# Designing a minibinder against choline-binding protein A

The target is choline-binding protein A from Lachnospiraceae, or possibly one domain of it.

Target sequence: MFAVVPAFASPEHAKTGNFSWVTTNNSWVAYNEQGGLATGWIKYHDNIYYLNKSGVMKTGWIKEDNNWYYLKEDSGELITNQWVDNYYLDATGKMAKIR

Starting binder: DEEDIIKLILAIIALLIALIRAIRRGRSRRLRRRLRRRLRRARRRLRRSKRPRDRIVNFEIMEDGKPVKFSITYGQLLEAAKAALAQ

The predicted pose of the binder on its target:
Amino acid sequence: MFAVVPAFASPEHAKTGNFSWVTTNNSWVAYNEQGGLATGWIKYHDNIYYLNKSGVMKTGWIKEDNNWYYLKEDSGELITNQWVDNYYLDATGKMAKIR
Amino acid sequence: DEEDIIKLILAIIALLIALIRAIRRGRSRRLRRRLRRRLRRARRRLRRSKRPRDRIVNFEIMEDGKPVKFSITYGQLLEAAKAALAQ
């Protein structure tokens, strides 16, 4: 079966905005400029983040659309063009090499 | 039930931040409508709770890349939202 893959489920198509970040339990949630819950890939200032369906910022490894990505544990920022442990993240954040 | 109230409070806080920013730009009508709706819901739920206005909410927002901590009551938050809507 040929599956339709969402064209915008990647960091390359992150929505840019001046998001409002709030937390009550160290799990950060982002809201867009219209006051709506932000989900998926977003770009805030110069950094890219991933928010789950509940709007909660993810950290660590995530799998999205058959690609692996790494979000810094302390900040949630997407890692690009560098090694995390034995895995290399390319310019778009995709895990591309193992050493 | 308690999670629903917290989610509503977080939405109100985020709407307040967005509204303050939007007032500088002169475009706030949609945000005011959303904030009014959330405020009405919060008031209804707090009237039904055992501790409606004196319960403390602890939260943080991100300001210029740095977390800023707040500790206020539900009542204080609702009054701040009401004051922002009056502007």

The structures and outcomes described here are predictions from a structural model, and none has been measured.

## 1. F59T and I61M

In the binder's first strand, F59 grazes target T23 and T24, and I61 grazes target W21, V22 and W28. Once this variant is considered, binding is expected to fall sharply relative to the starting design, which remains the baseline. No reliable pose emerges. These side chains may support the strand more than their light contacts suggest.

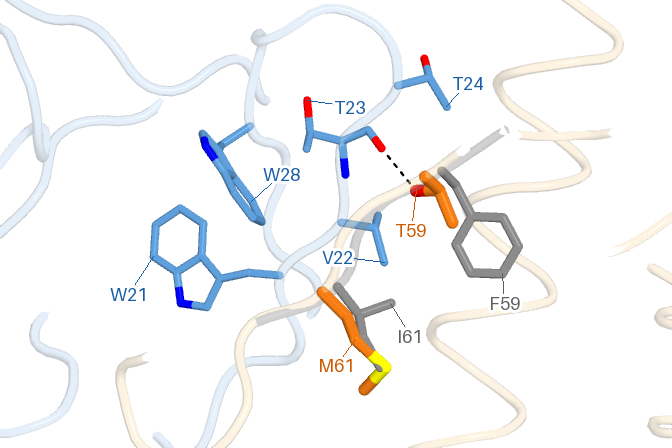
Binder I61M and F59T near target W21, V22, T23, T24 and W28, with old side chains gray, new ones orange and target residues blue. Throughout, dashed lines are the polar contacts of just the one model drawn; only those that persist from model to model count as bonds in the text.

## 2. I5L and M62K

Binder I5, in the first helix, has no lasting target contact. Strand residue M62 pairs its backbone with target W21 and lies against W21 and W28. The binding outlook is likely positive, and this variant becomes the baseline.

L5 stays clear of the target, K62 keeps the methionine's contacts, and binder F59 gains packing on target V22. Lysine may suit the site because its methylenes can cover tryptophan while its charge stays solvated, but the two substitutions cannot be separated.

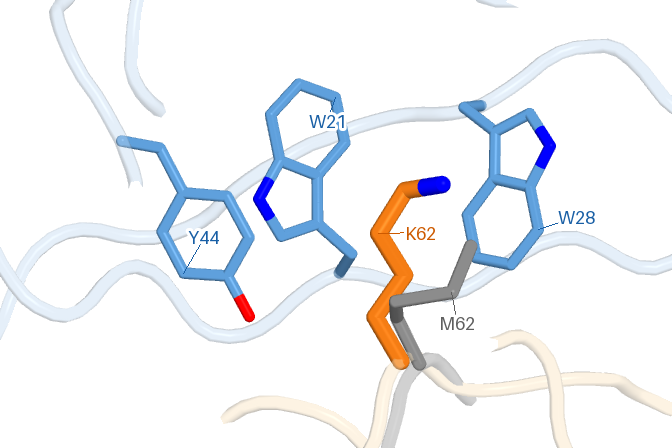
Binder M62K beside target W21, W28 and Y44.

## 3. Q76E

Binder Q76 sits in the third helix, without steady target contact. Per the model, Q76E probably leaves affinity about level, and the baseline stands. The glutamate makes no lasting contact either, which presumably explains why the added charge matters so little.

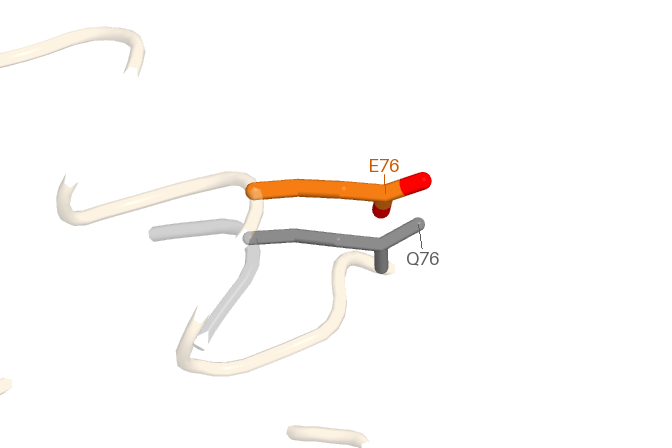
Binder Q76E, with no target residue near enough to draw.

## 4. A14N, I17N and R34L

On the binder's first helix, A14 rests against target Y31 and I17 against target S20. Binder R34, in the second helix, hydrogen-bonds to the target's Q34 backbone and packs against G35. With these substitutions, binding is expected to drop far below the baseline.

The model cannot place this binder with confidence. Putting polar amides at packing positions and removing a hydrogen-bond donor could each do harm.

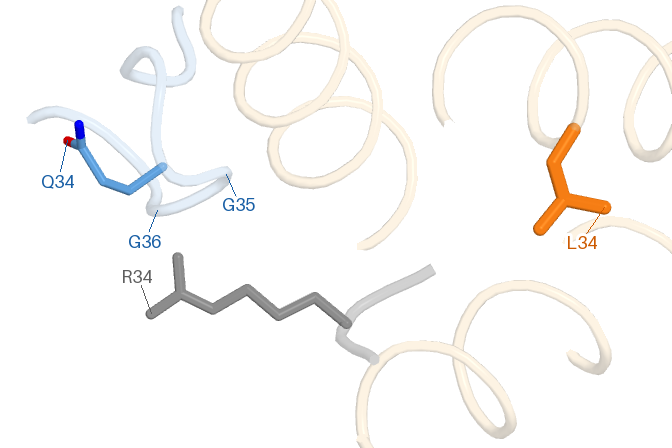
Binder R34L, laid onto the earlier pose, near target Q34, G35 and G36.

## 5. I13V, R21K and R30E

In the first helix, binder I13 packs against target V22, while R21 hydrogen-bonds to target S20 and the backbone of N18 and F19. Binder R30, in the second helix, brushes target Q34. The predicted binding outlook is strongly negative, so the baseline is kept.

No dependable pose results. Lysine may be unable to reproduce the spread of bonds made by arginine's guanidinium, though the other substitutions could contribute.

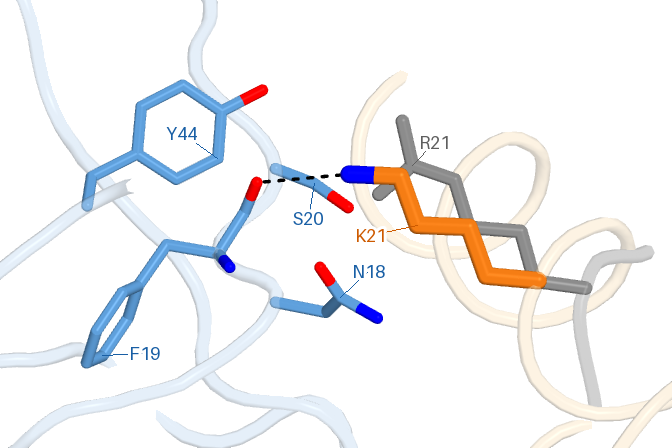
Binder R21K near target N18, F19, S20 and Y44.

## 6. L10A, I61V and K62M

Binder L10, in the first helix, covers target V22, T23 and T24. In the strand, I61 lightly touches target W21, V22 and W28, and K62 pairs with W21 and lies against both tryptophans. Per the model, this set probably lowers affinity greatly, and it is dropped.

The docking becomes uncertain. Methionine at 62 was compatible with the starting pose, so trimming both L10 and I61 may be the larger problem.

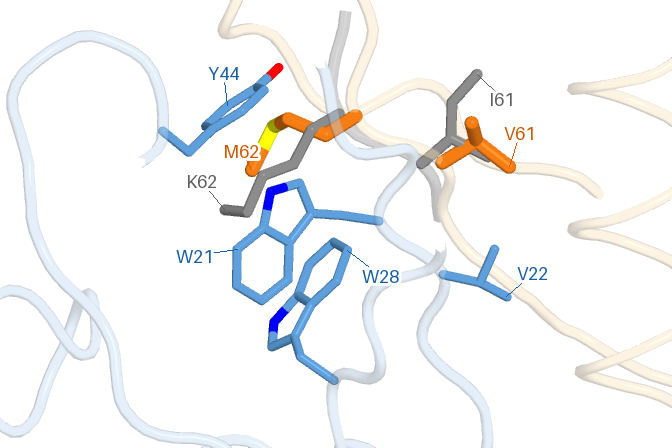
Binder K62M and I61V near target W21, V22, W28 and Y44.

## 7. A14G and P67K

Binder A14 contacts target Y31, and P67, in the second strand, lies against target W28. Once this pair is introduced, binding is expected to weaken greatly, leaving the baseline in place.

There is no convincing pose. Both substitutions remove a compact nonpolar contact with an aromatic ring and loosen the backbone, so either could be responsible.

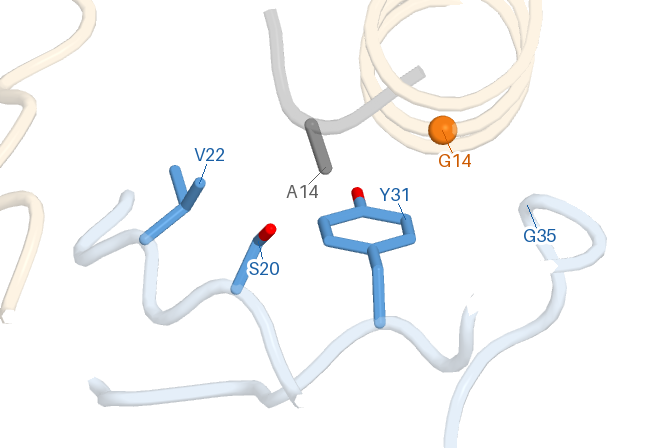
Binder A14G near target S20, V22, Y31 and G35.

## 8. L10A, R38K and K50G

Binder L10 packs across target V22 to T24, while R38 in the second helix and K50 in a loop have no steady target contact. The binding outlook is likely favorable, and the baseline takes up all three substitutions.

A10 only skims target V22 and V29, and G50 stays off the target. K38, however, hydrogen-bonds to the target's Q34 and G35 backbone and packs against G35, a contact binder R34 gives up. Binder R27 gains a salt bridge with target E33, and F59 gains packing on target T24. The new polar contacts plausibly outweigh the lost leucine packing, although no substitution is isolated here.

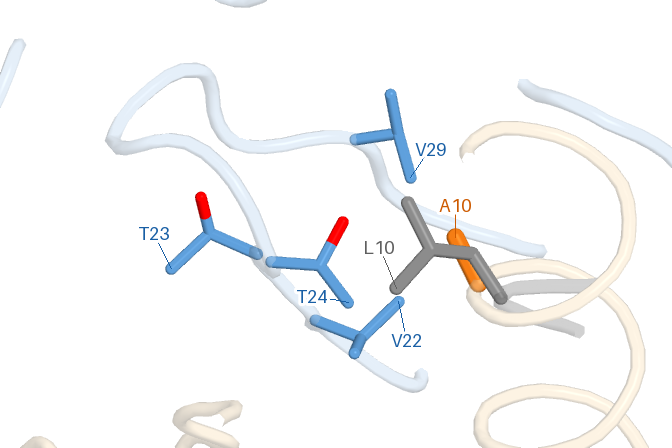
Binder L10A near target V22, T23, T24 and V29.

## 9. R25K and G65P

Binder R25, in the first helix, grazes target N18, and loop residue G65 grazes target Y44 and H45. Per the model, this pair probably lowers affinity, so it is not kept.

Neither new residue holds a target contact, and binder I61 loses its packing on target V22. Proline may force the loop into a shape that shifts the adjoining strand, though the shorter reach at 25 could also matter.

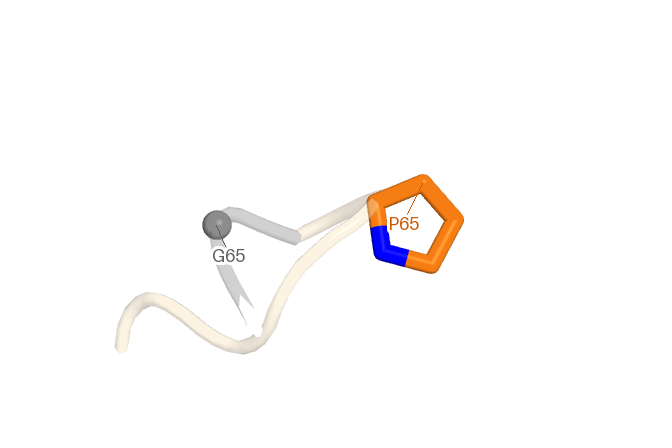
Binder G65P, with the old binder laid onto the new pose and no target residue near enough to draw.

## 10. N58S

Binder N58, in the first strand, lightly touches target T23 and T24. With N58S, binding is expected to decrease steeply, and the baseline is unchanged. Serine touches the same residues just as lightly, so the contacts do not explain the loss.

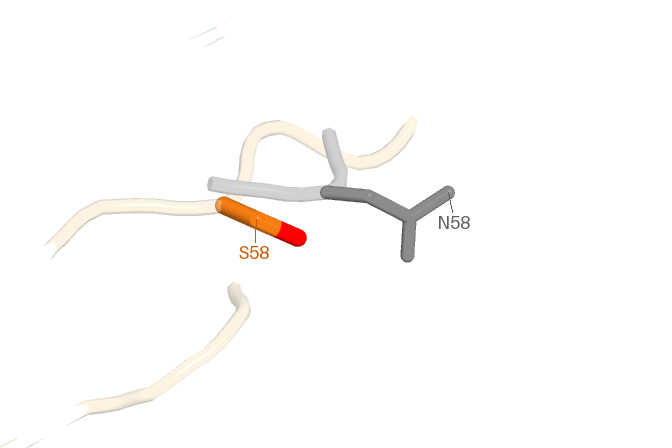
Binder N58S, with no target residue drawn.

## 11. R27K, L31F and K38F

Binder loop residue R27 forms a salt bridge with target E33. In the second helix, L31 packs against target Q34, and K38 bonds to the target's Q34 and G35 backbone. The predicted binding outlook is very poor, and the variant is set aside.

The model finds no trustworthy pose. Phenylalanine cannot donate the lysine's hydrogen bonds, and the added rings may crowd this target loop.

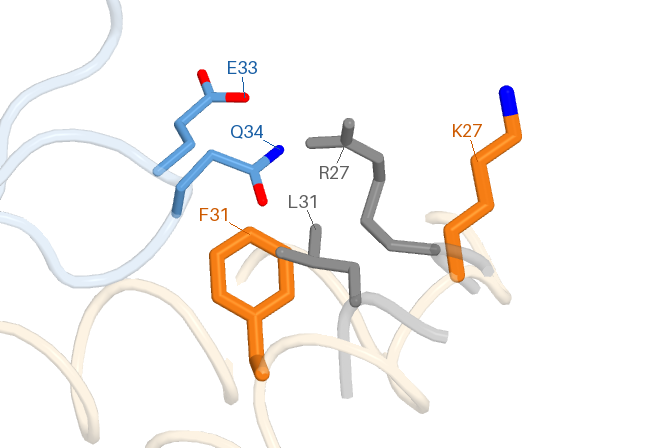
Binder L31F and R27K, laid onto the earlier pose, near target E33 and Q34.

## 12. I17T and I61R

Binder I17 rests against target S20, and I61 against target V22. Per the model, these substitutions probably cost a great deal of affinity, so both isoleucines stay.

No pose is well defined. Each position loses nonpolar surface, and arginine beside the target's valine may bury a charge without a partner.

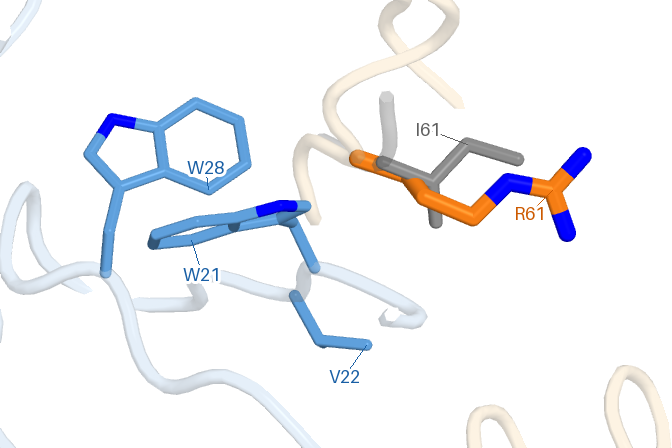
Binder I61R near target W21, V22 and W28.

## 13. A18I

Binder A18, in the first helix, only just reaches target S20. Once A18I is considered, binding is expected to increase, and this becomes the baseline.

I18 packs against target S20 and E33. Meanwhile, binder I17 loses its packing on S20, and F59 and I61 lose theirs on target V22. The larger side chain appears to fill space that alanine left open, and that gain evidently outweighs the losses.

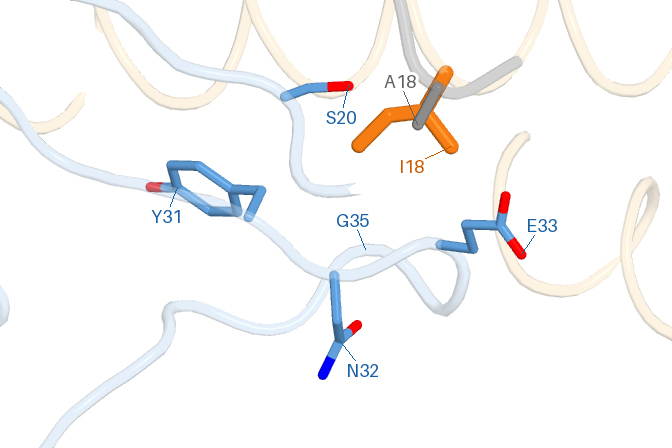
Binder A18I among target S20, Y31, N32, E33 and G35.

## 14. A11E

Binder A11, also in the first helix, grazes target Y31. The binding outlook for A11E is likely much worse, so alanine is retained.

Glutamate packs against Y31, but binder R27 loses its salt bridge with target E33. Binder R34 also takes over from K38 in bonding to the target's Q34 and G35 backbone. The larger, charged side chain probably nudges the helices into a poorer fit, so an added contact need not be a gain.

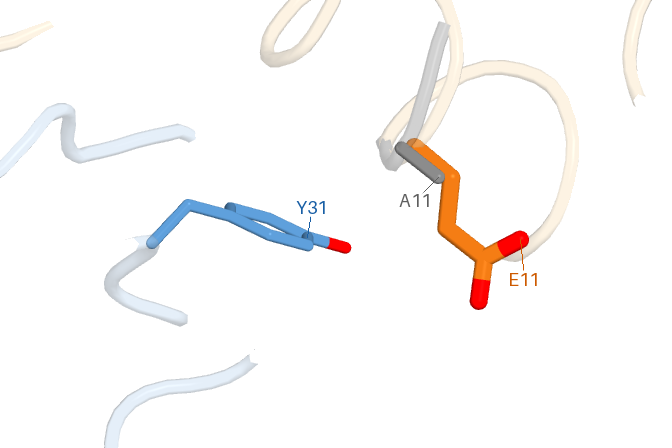
Binder A11E beside target Y31.

## 15. K38I

Binder K38 donates hydrogen bonds to the backbone of target Q34 and G35. Per the model, K38I probably reduces affinity severely, and the baseline holds.

I38 has no lasting target contact, and the bridge from binder R27 to target E33 disappears. Binder R34 bonds to and packs against target G35, and I61 regains target V22, apparently without compensating. This single substitution suggests that lysine's reach and amino group help hold the pose.

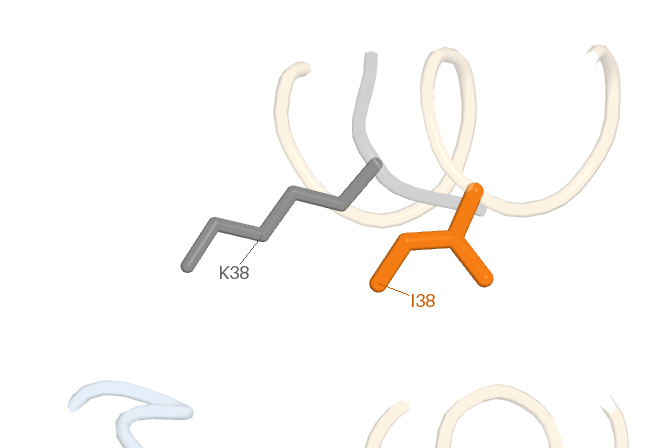
Binder K38I, with the old binder laid onto the new pose and no target residue near enough to draw.

## 16. I17L and F59D

Binder I17 now only brushes target S20, while F59 lies against target T24. With this pair, binding is expected to fall well below the baseline, which is kept.

The binder has no reliable placement. Exchanging an aromatic ring for a short, charged side chain seems the likelier cause, but I17L is not tested alone.

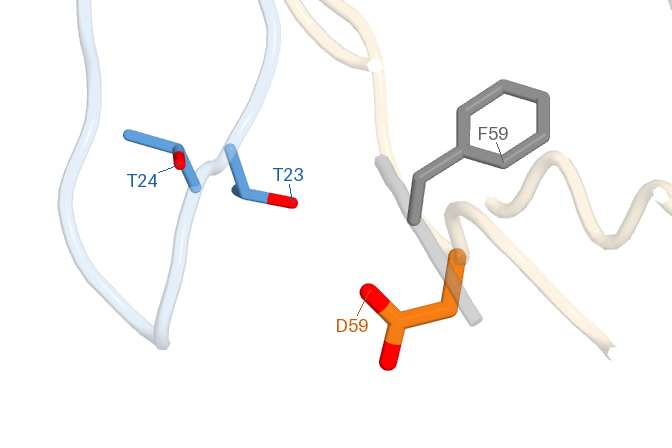
Binder F59D near target T23 and T24.

## 17. A10I, L35F and K38L

Binder A10 skims target V22, V29 and Y31. In the second helix, L35 skims target E33 to G35, and K38 bonds to the Q34 and G35 backbone. The predicted binding outlook is markedly negative, and none of these is carried forward.

I10 packs against target V22 and T24, but F35 and L38 make no steady contact. Binder R34 gains a bond to the target's Q34 backbone, while R27 loses target E33 and L31 loses Q34. The resemblance to K38I suggests that removing the lysine accounts for much of the loss.

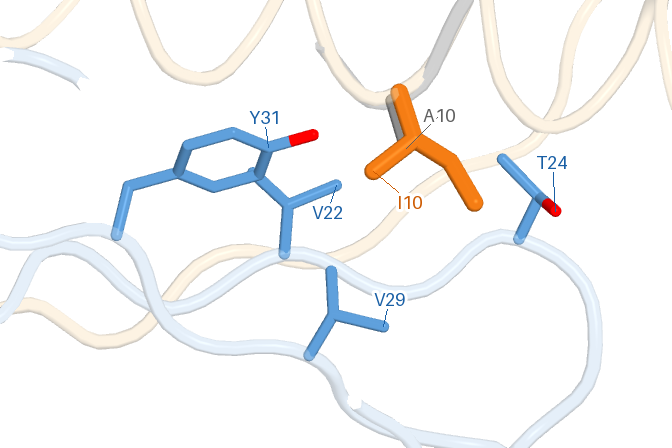
Binder A10I near target V22, T24, V29 and Y31.

## 18. I13V, R25N and F59Y

Binder I13 packs against target V22, R25 grazes target N18 and E33, and F59 rests on target T24. Per the model, this variant probably leaves affinity about the same, and the baseline stays.

V13 still covers V22, N25 has no steady contact, and Y59 only brushes T23 and T24. Binder I9 gains packing on T24 and A10 on V22, which may offset the losses. Valine is thus tolerated at 13 here, pointing toward R21K or R30E as the trouble in variant 5.

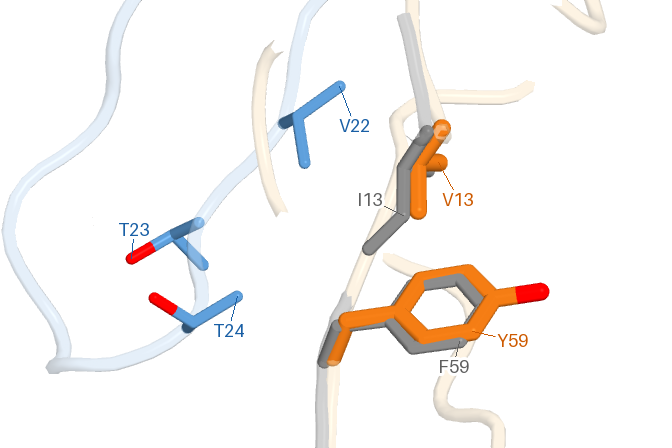
Binder I13V and F59Y near target V22, T23 and T24.

## What this target wants from a binder

The best design is variant 13, carrying I5L, L10A, A18I, R38K, K50G and M62K. It is predicted to bind far better than the start, with a confidently modelled interface.

Final binder: DEEDLIKLIAAIIALLIILIRAIRRGRSRRLRRRLRRKLRRARRRLRRSGRPRDRIVNFEIKEDGKPVKFSITYGQLLEAAKAALAQ

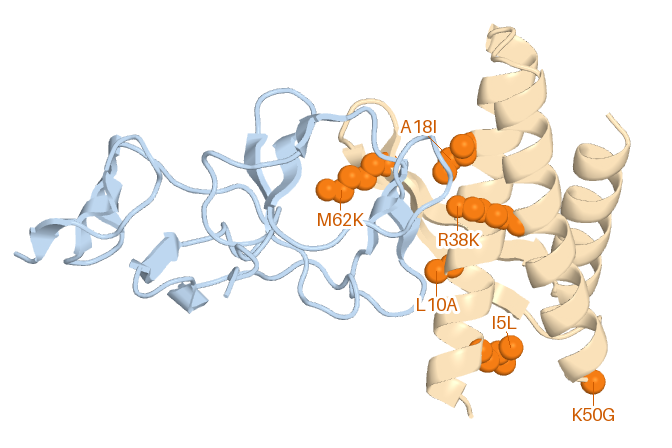
The final complex, with the target pale blue, the binder pale orange and side chains that differ from the start as orange spheres.

The predictions favor a binder strand that pairs with the target's own, with the backbone of E60 bonding to target T23 and that of K62 to target W21. Binder E60, K62 and P67 cover target W28, and F59 rests on target T24. They also favor keeping N58, an aromatic residue at 59 and isoleucine at 61, although the last two are only changed in combinations.

The first helix supplies mostly nonpolar packing. Binder I6 meets target N25, I13 meets V22, A14 meets Y31 and L15 meets G35. Isoleucine is favored over alanine at binder position 18, against target S20 and E33, whereas alanine is favored over glutamate at 11.

Long, basic side chains provide the polar anchors: binder R21 to target S20, R27 to target E33, and K38 to the target's Q34 and G35 backbone, with binder L31 packed against Q34. The predictions argue against a hydrophobic residue at 38 and, less directly, against polar replacements at 14, 17, 59 and 61. Even lightly touching positions such as 11 and 58 deserve caution, since a single substitution at either is predicted to be very costly.